The binder covers a patch of loops and adjoining helix on a nuclear transport factor 2 family protein from Bacteroidota. This surface mixes exposed aromatic and aliphatic side chains with acidic and basic ones.

Target sequence: MENFGTSAALITAVLMNYFSGIYNGDVPLLKSVFHSQAIVGFDINGETHFKTVNQYLEGVKNRKSPHELGEEFKMKILSLEIINNTAVAKVQVPIFDYDYYDLLSLIFVDGKWVISNKLATKVN

Starting antibody Fv: VH: QVQLQESGPGLVKPSQTLSLTCSFSGFPDRAFGEAVGWIRQPSGKGLEWLAHIWRKGRKFYNPSLKSRLTISKDTSKNQVSLKITSVTAADTAVYFCAHLDIFYYYFDYWGQGTLVTVSS VL: DIQMTQSTSSLSASVGDRVTITCRASQSISKWLNWYQQKPGKAVKLLIYYADKLYSGVPSRFSGSGSGTDYTLTISSLQQEDFATYFCQQGKSRSITFGQGTKLEIK

Modelled complex:
């Protein structure tokens, strides 16, 4: 079992790939950071939407990326907590002219950290 | 219910500044940001995009007219304004404001338009 | 700037006809192409977005197709209320451009 410092570095690398995948609309990169069975939830004005990873990625493929819109890269990690082979991260994802916050759960499986769940909410 | 209404002077003399206001309400609250844009149409002619402004204030102008255009917004009044300086007869048109989805870059809700005539 | 060309400025057709309107971009716009309907005295209406997606509330007799630089709007069986002017618009660039319009008139 890896210590907190090593796991935090690995999870940070996963989260940076997550940010880069979103910013550039890079579907292969985004697919690589998710567990295949991950669920992606969205809170849009109190209305809940759930998608599989493949459904989420299809949406990414069929939209303009933040980079294509000329948005600045302003994504950042706000907090990270690790318990054994599980983790939770709160991240800020300012895209599409809104301030999104994502609550991410991660799990260490098959020798790597992957996102097991994403909950996103639109703020401001 | 989405509503947009243009307000303008009707008649403007050449060389003056044309000022337009778009008052809006009921915009859909979507996962993706929106904008308000200005489009004009001279009589019997096509549509010409002039400018648009994103929800948080980022502005975009038609390059051929950019030096004459100023778009601004007043979020407290739900208003977006457009100014066109140094007008000529070529600026005579119906002026529309419209809601713009920045994801697909389509205009899904339009005002009815306001005629502006540039004449001495 | 991406130029949008509707080579046909006016078409005559009868109720029940199948009508096709074409639009060409000066460079690839990757299906970021929208279609609008305009009638005199009425608000402009969005019909089709992303080349082939039907906007909510638009009758299914309207459809779109195309990719790259060449796009079409089809009305499968023309109705009386479909006599209007139709515009294409590219949404790839934040510098938005429209085609010149195609007026569909009763024969």
């Amino acid at each position: 079992m890896e210590n907190f410092g090593t796991s935090a570095a690995l999870i940070t690398a996963v989260l940076m790939n997550y940010f880069s995948g979103i910013y550039n609309g890079d579907v292969p990169l985004l697919k690589s950071v998710f567990h295949s069975q991950a669920i992606v939830g969205f809170d849009i004005n109190g209305e809940t939407h759930f998608k599989t990873v493949n459904q989420y990625l299809e949406g990414v493929k069929n939209r303009k990326s933040p980079h294509e819109l000329g948005e600045e890269f302003k994504m950042k990690i706000l907090s990270l907590e690790i318990i054994n082979n599980t983790a939770v991260a709160k991240v800020q994802v300012p895209i599409f002219d809104y301030d999104y916050y994502d609550l991410l759960s991660l799990i260490f499986v098959d020798g790597k950290w992957v996102i097991s769940n994403k909950l996103a909410t639109k703020v401001n | 219910q989405v509503q947009l209404q243009e307000s303008g002077p009707g008649l403007v003399k050449p060389s003056q500044t044309l000022s337009l206001t778009c008052s809006f309400s009921g915009f859909p609250d979507r996962a993706f940001g929106e904008a308000v844009g200005w489009i004009r149409q001279p009589s019997g002619k096509g549509l010409e995009w002039l400018a648009h402004i994103w929800r948080k204030g980022r502005k975009f102008y038609n390059p051929s007219l950019k030096s004459r255009l100023t778009i601004s917004k007043d979020t407290s009044k739900n208003q977006v304004s457009l100014k066109i300086t140094s007008v000529t007869a070529a600026d005579t048109a119906v002026y529309f404001c419209a809601h713009l989805d920045i994801f697909y870059y389509y205009f899904d809700y339009w005002g009815q338009g306001t005629l502006v005539t540039v004449s001495s | 700037d991406i130029q949008m060309t509707q080579s046909t400025s006016s078409l005559s057709a009868s109720v029940g006809d199948r009508v096709t309107i074409t639009c060409r971009a000066s460079q690839s716009i990757s299906k970021w192409l929208n279609w609008y309907q305009q009638k005199p005295g009425k608000a402009v209406k969005l019909l089709i977005y992303y080349a082939d997606k039907l906007y909510s509330g638009v009758p299914s007799r309207f459809s779109g197709s195309g990719s790259g630089t060449d796009y079409t709007l089809t009305i499968s069986s023309l109705q009386q209320e479909d006599f209007a002017t139709y515009f294409c618009q590219q949404g790839k660039s934040r510098s938005i451009t429209f085609g010149q319009g195609t007026k569909l008139e009763i024969k």

The complexes described here are computer models, so structures and binding outcomes alike are predicted rather than measured. Binder residues carry H: for the heavy chain or L: for the light chain, and target residues have no prefix. Numbering runs sequentially along each chain, not by an antibody scheme. Each mutant is made from, and compared with, the baseline, meaning the best design so far.

## H:Phe32→Tyr

What does adding a hydroxyl to this CDR-H1 ring do?

Prediction: H:Phe32→Tyr is expected to be harmless, with no real gain, so the baseline stays. Either ring rests against the target's Phe96, which suggests the hydroxyl is simply accommodated. A new contact between H:Tyr105 and Lys64 brings no clear advantage.

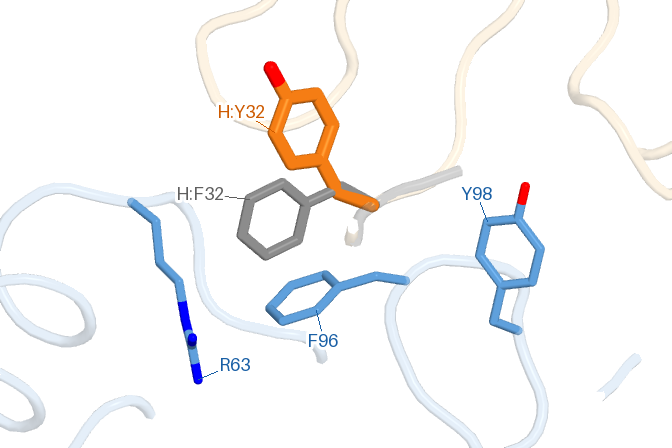
H:Phe32→Tyr, with the old side chain in gray, the new one in orange, and target residues Arg63, Phe96 and Tyr98 in blue. These views use one predicted model apiece and draw its polar contacts as dashes; only those that persist from model to model count as bonds in the text.

## H:Arg55→Phe

How does phenylalanine fare in place of this CDR-H2 arginine?

Prediction: H:Arg55→Phe is very harmful in the model and is dropped. Arginine lies against Asp97 and Tyr98, hydrogen-bonds to the backbones of Asp97 and Asn124, and also bonds to Asp97 through its own backbone. A phenyl ring cannot donate hydrogen bonds, a plausible cause, though the mutant cannot be placed reliably on the target.

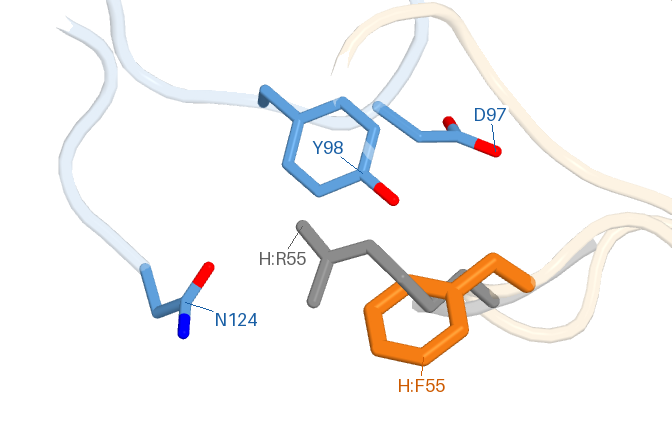
H:Arg55→Phe beside the target's Asp97, Tyr98 and Asn124.

## L:Arg94→Tyr

What if tyrosine replaces the arginine in CDR-L3?

Prediction: L:Arg94→Tyr is predicted to be harmful, and the baseline stands. Arginine leans on Leu69 and hydrogen-bonds to its backbone, whereas tyrosine only grazes it, perhaps because a rigid ring fits poorly here. Elsewhere, H:Asp29 loses its packing against Asn45.

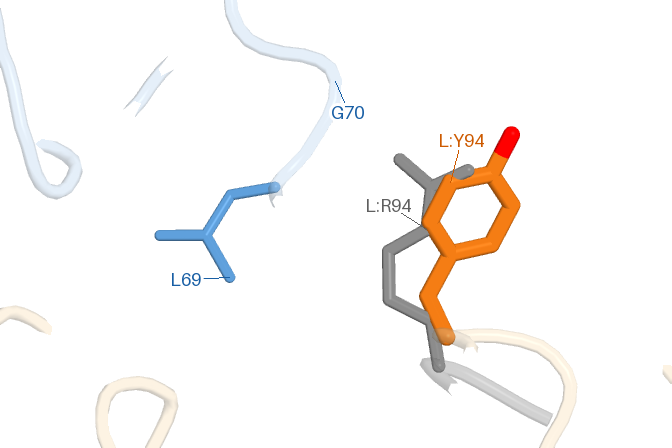
L:Arg94→Tyr with target residues Leu69 and Gly70.

## L:Lys92→Glu

What comes of reversing a charge in CDR-L3?

Prediction: L:Lys92→Glu comes out harmless but no better, and is not kept. The backbone hydrogen bond to Lys64 persists, and glutamate adds a salt bridge to the same residue. The cost of stripping water from the charges may offset their attraction.

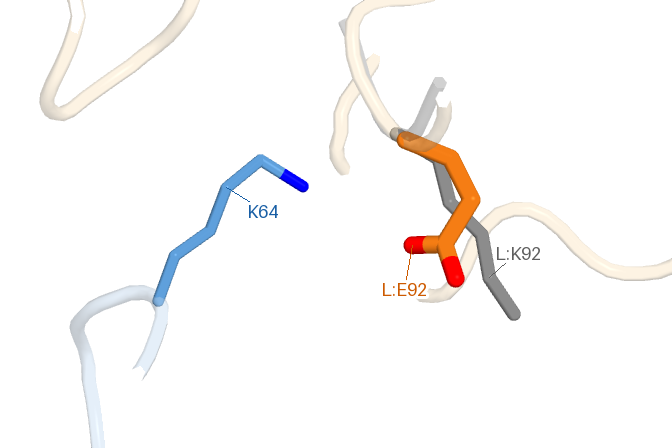
L:Lys92→Glu next to the target's Lys64.

## H:Gly33→Ser

Does it matter if this CDR-H1 glycine gains a small side chain?

Prediction: H:Gly33→Ser is modelled as harmless, leaving the baseline unchanged. Glycine's main chain hydrogen-bonds to that of Phe96, while serine only brushes Phe96 and Tyr98. H:Tyr105 gains contact with Lys64, which might compensate for the lost bond.

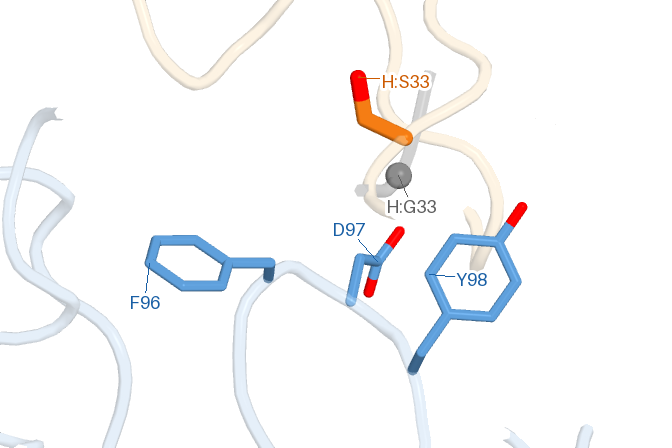
H:Gly33→Ser near the target's Phe96, Asp97 and Tyr98.

## L:Lys92→Gln

How does a neutral amide compare with lysine here?

Prediction: L:Lys92→Gln is expected to make no real difference, so lysine stays. Glutamine keeps the backbone hydrogen bond to Lys64. Since positive, negative and neutral residues fare alike, this position appears to work mainly through its backbone.

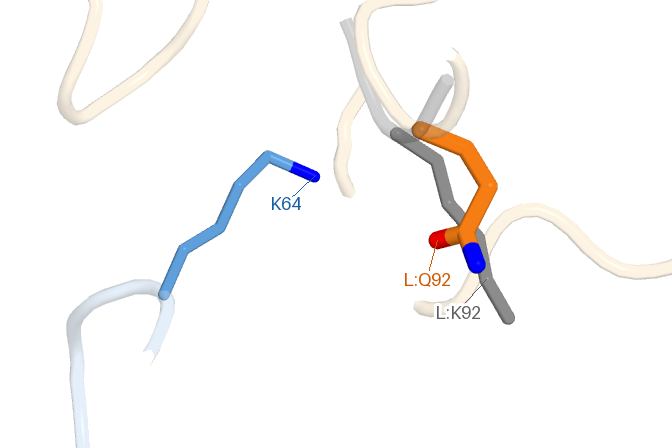
L:Lys92→Gln with target residue Lys64.

## H:Lys56→His

What happens when histidine takes this CDR-H2 position?

Prediction: H:Lys56→His is predicted to be very harmful and is discarded. Lysine forms a salt bridge with Asp99, hydrogen-bonds to the Asn124 backbone, and holds Asp97 through packing and a main-chain bond. Histidine is shorter and mostly uncharged, so it probably cannot span these partners, but its modelled complex is too uncertain to confirm that.

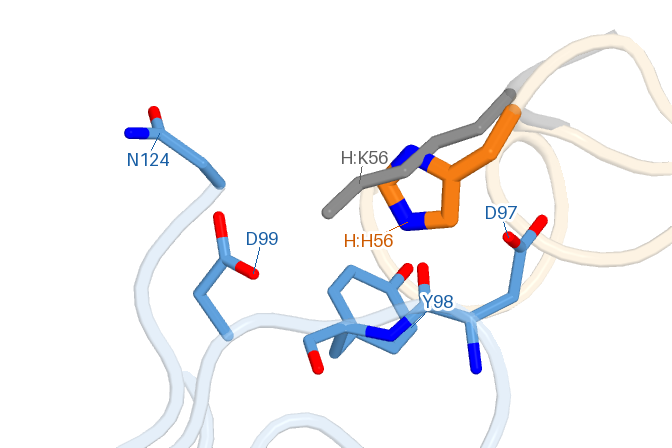
The H:Lys56→His mutant laid onto the baseline's pose, with the target's Asp97, Tyr98, Asp99 and Asn124.

## L:Arg94→Leu

What does leucine do in place of the CDR-L3 arginine?

Prediction: L:Arg94→Leu is predicted to be very helpful, and this mutant becomes the baseline. Leucine gives up the hydrogen bond to Leu69 but still nestles against it. Meanwhile H:Arg58 meets Gly70, H:Tyr105 meets Lys64, and the backbones of H:Phe103 and Lys64 form a hydrogen bond. Given tyrosine's result, Leu69 seems to favor a compact aliphatic partner, which may let nearby loops settle.

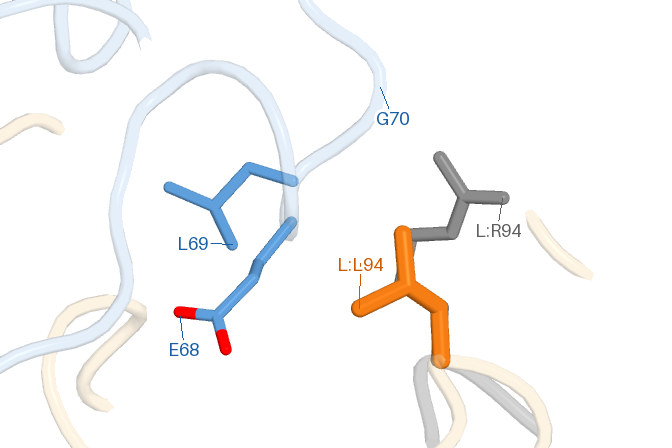
L:Arg94→Leu beside the target's Glu68, Leu69 and Gly70.

## H:Arg55→Tyr

How does a ring with a hydroxyl compare with this arginine?

Prediction: The model finds H:Arg55→Tyr very harmful, so arginine stays. Tyrosine retains the bond from its own backbone to Asp97, but loses arginine's side-chain hydrogen bond and its packing against Asp97 and Tyr98. The disturbance spreads: H:Asp29 and H:Arg30 lose their polar links to Lys122, and H:Arg58 leaves Gly70.

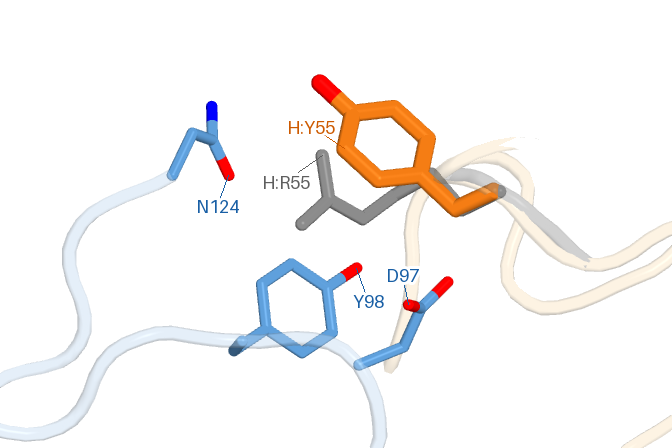
H:Arg55→Tyr with target residues Asp97, Tyr98 and Asn124.

## H:Arg55→Leu

What about an aliphatic side chain at the same position?

Prediction: H:Arg55→Leu is expected to be harmful and is set aside. Unlike arginine on Asp97 and Tyr98, leucine makes no consistent contact, suggesting that hydrophobicity alone is insufficient. H:Lys56 picks up Tyr98 but loses its salt bridge with Asp99, and H:Arg58 comes off Gly70.

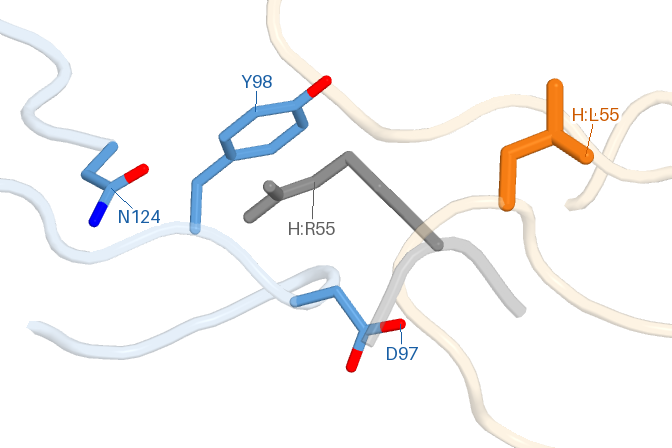
H:Arg55→Leu near the target's Asp97, Tyr98 and Asn124.

## H:Ile102→Trp

What follows from enlarging this hydrophobic CDR-H3 residue?

Prediction: H:Ile102→Trp is modelled as very harmful, and isoleucine remains. In the baseline it sits against both Leu69 and Phe96. Tryptophan may be too bulky for that space, although no trustworthy arrangement of the mutant complex emerges to show it.

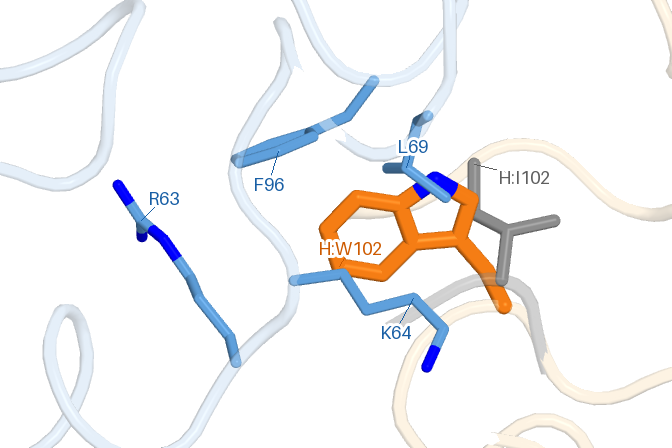
H:Ile102→Trp among the target's Arg63, Lys64, Leu69 and Phe96.

## H:Arg55→Gly

What if this arginine's side chain is removed altogether?

Prediction: H:Arg55→Gly comes out harmful and is not adopted. Its backbone still bonds to Asp97, but the side-chain contacts with Asp97 and Tyr98 vanish. H:Lys56 also lets go of Asp99 and Asn124, hinting that arginine helps position its neighbor.

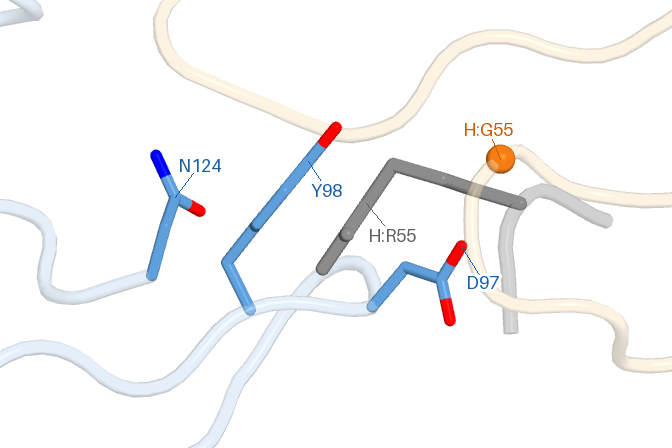
H:Arg55→Gly alongside target residues Asp97, Tyr98 and Asn124.

## H:Arg55→Asn

How does a short polar side chain do there?

Prediction: H:Arg55→Asn is predicted to be harmful, so the baseline holds. Of arginine's contacts, only the main-chain bond to Asp97 survives. H:Lys56 gains a bond to the Asp97 backbone but loses its links to Asp99 and Asn124. Asparagine can donate hydrogen bonds, yet probably lacks the necessary reach or charge.

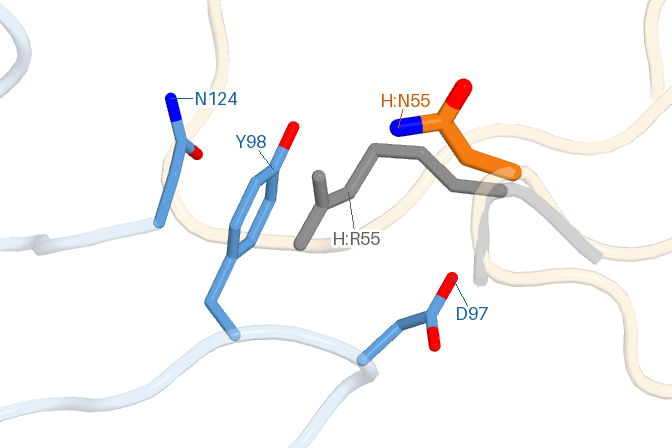
H:Arg55→Asn with the target's Asp97, Tyr98 and Asn124.

## H:Phe103→Gln

What does trading a CDR-H3 ring for an amide do?

Prediction: H:Phe103→Gln is expected to be helpful and joins L:Leu94 in the baseline. Phenylalanine contacts Arg63 and Phe96 and shares a backbone hydrogen bond with Lys64. Glutamine keeps only the contact with Arg63, which H:Phe32 now also reaches. A flexible polar residue may suit this charged neighborhood, but the contacts alone do not explain the gain.

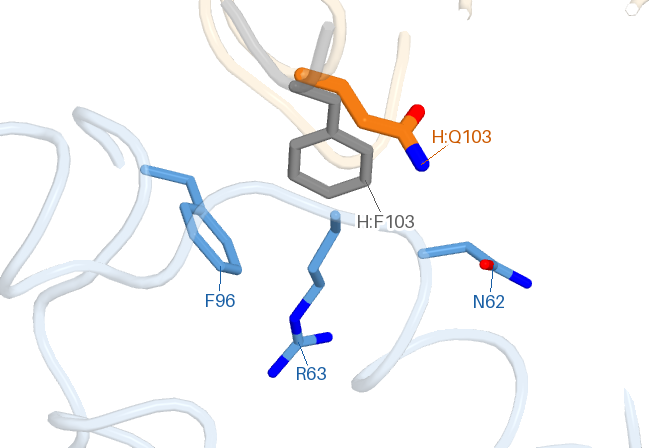
H:Phe103→Gln beside the target's Asn62, Arg63 and Phe96.

## H:Phe32→Gly

What happens when the CDR-H1 ring gives way to glycine?

Prediction: The swap H:Phe32→Gly is helpful in the model and is carried forward. The ring's packing against Arg63 and Phe96 is replaced by faint contact with Phe96, Tyr98 and Tyr100. However, H:Gln103 gains packing with Phe96 and a backbone-to-backbone bond with Lys64, while H:Tyr104 meets Arg63. Removing the ring, which tyrosine preserved, may give CDR-H3 room to approach.

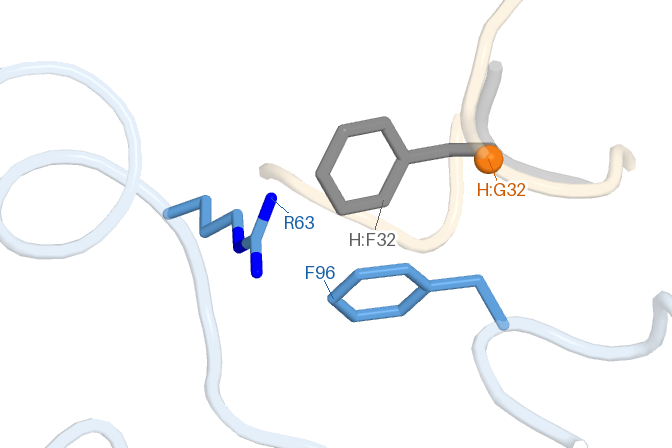
H:Phe32→Gly with target residues Arg63 and Phe96.

## H:Arg55→Trp

How does the largest aromatic residue fare in this CDR-H2 position?

Prediction: H:Arg55→Trp is modelled as harmful and is left out. Tryptophan keeps the main-chain bond to Asp97 without reproducing arginine's side-chain contacts with Asp97 and Tyr98, presumably a mismatch of shape and charge. H:Lys56 loses its bond to Asn124, although H:Gln103 gains contact with Arg63.

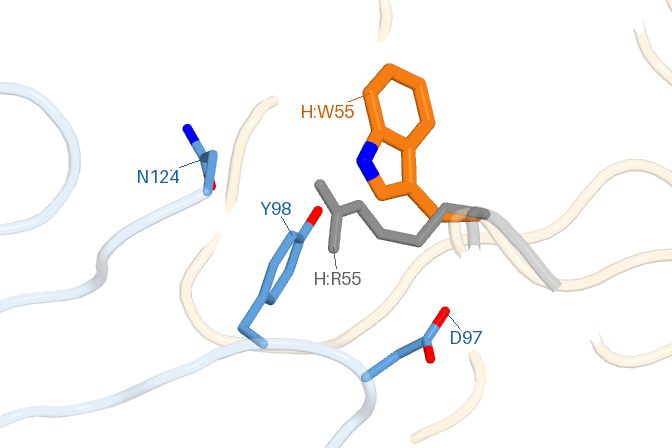
H:Arg55→Trp next to the target's Asp97, Tyr98 and Asn124.

## H:Tyr105→Gln

What if glutamine replaces this CDR-H3 tyrosine?

Prediction: H:Tyr105→Gln is predicted to be harmful, so tyrosine stays. Its ring spans Lys64 and Leu69, whereas glutamine reaches only Lys64, and the lost hydrophobic contact is a likely cause. H:Arg55 also stops packing against Asp97, while H:Gln103 picks up Arg63.

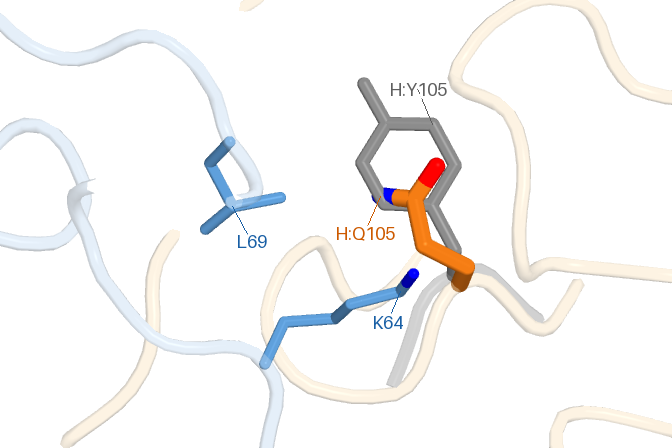
H:Tyr105→Gln near the target's Lys64 and Leu69.

## Which design comes out best?

The best design carries L:Arg94→Leu/H:Phe103→Gln/H:Phe32→Gly. It is predicted to be far better than the start, and its interface is modelled with confidence.

Final sequence: VH: QVQLQESGPGLVKPSQTLSLTCSFSGFPDRAGGEAVGWIRQPSGKGLEWLAHIWRKGRKFYNPSLKSRLTISKDTSKNQVSLKITSVTAADTAVYFCAHLDIQYYYFDYWGQGTLVTVSS VL: DIQMTQSTSSLSASVGDRVTITCRASQSISKWLNWYQQKPGKAVKLLIYYADKLYSGVPSRFSGSGSGTDYTLTISSLQQEDFATYFCQQGKSLSITFGQGTKLEIK

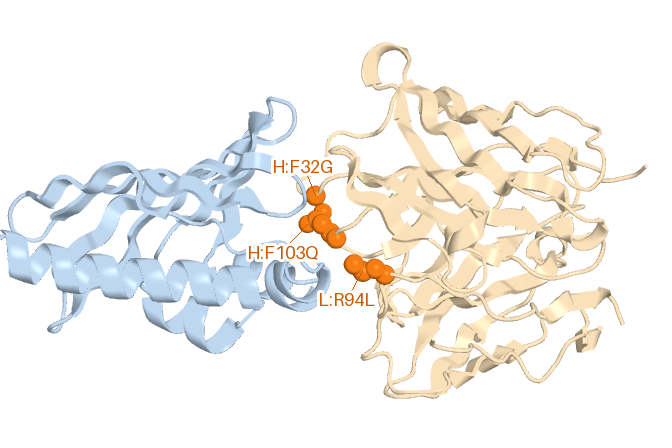
The whole final complex, with the target in pale blue, the binder in pale orange, and side chains that differ from the start as orange spheres.

## What does this target want from a binder?

The predictions favor long, positively charged side chains against the acidic loop from Asp97 to Asp99. H:Arg55 outperforms every replacement tried, whether aromatic, aliphatic, polar or glycine, and H:Lys56 is strongly preferred to histidine.

Around Leu69 and Phe96, they favor hydrophobic residues of fitting size: leucine at L:94, isoleucine at H:102 and tyrosine at H:105. The choices to avoid are tyrosine at L:94, tryptophan at H:102 and glutamine at H:105. Near Arg63, less aromatic bulk does better, with glutamine at H:103 and, in that setting, glycine at H:32.

Other modelled contacts, untested by swaps, include H:Trp54 against Leu69, Glu71 and Asp97, L:Trp32 against Arg63 and Lys64, and the salt bridge from H:Asp29 to Lys122. H:Gly33 and L:Lys92 engage the target through their backbones, and the side chains tried there bring no predicted benefit, even when they add a salt bridge.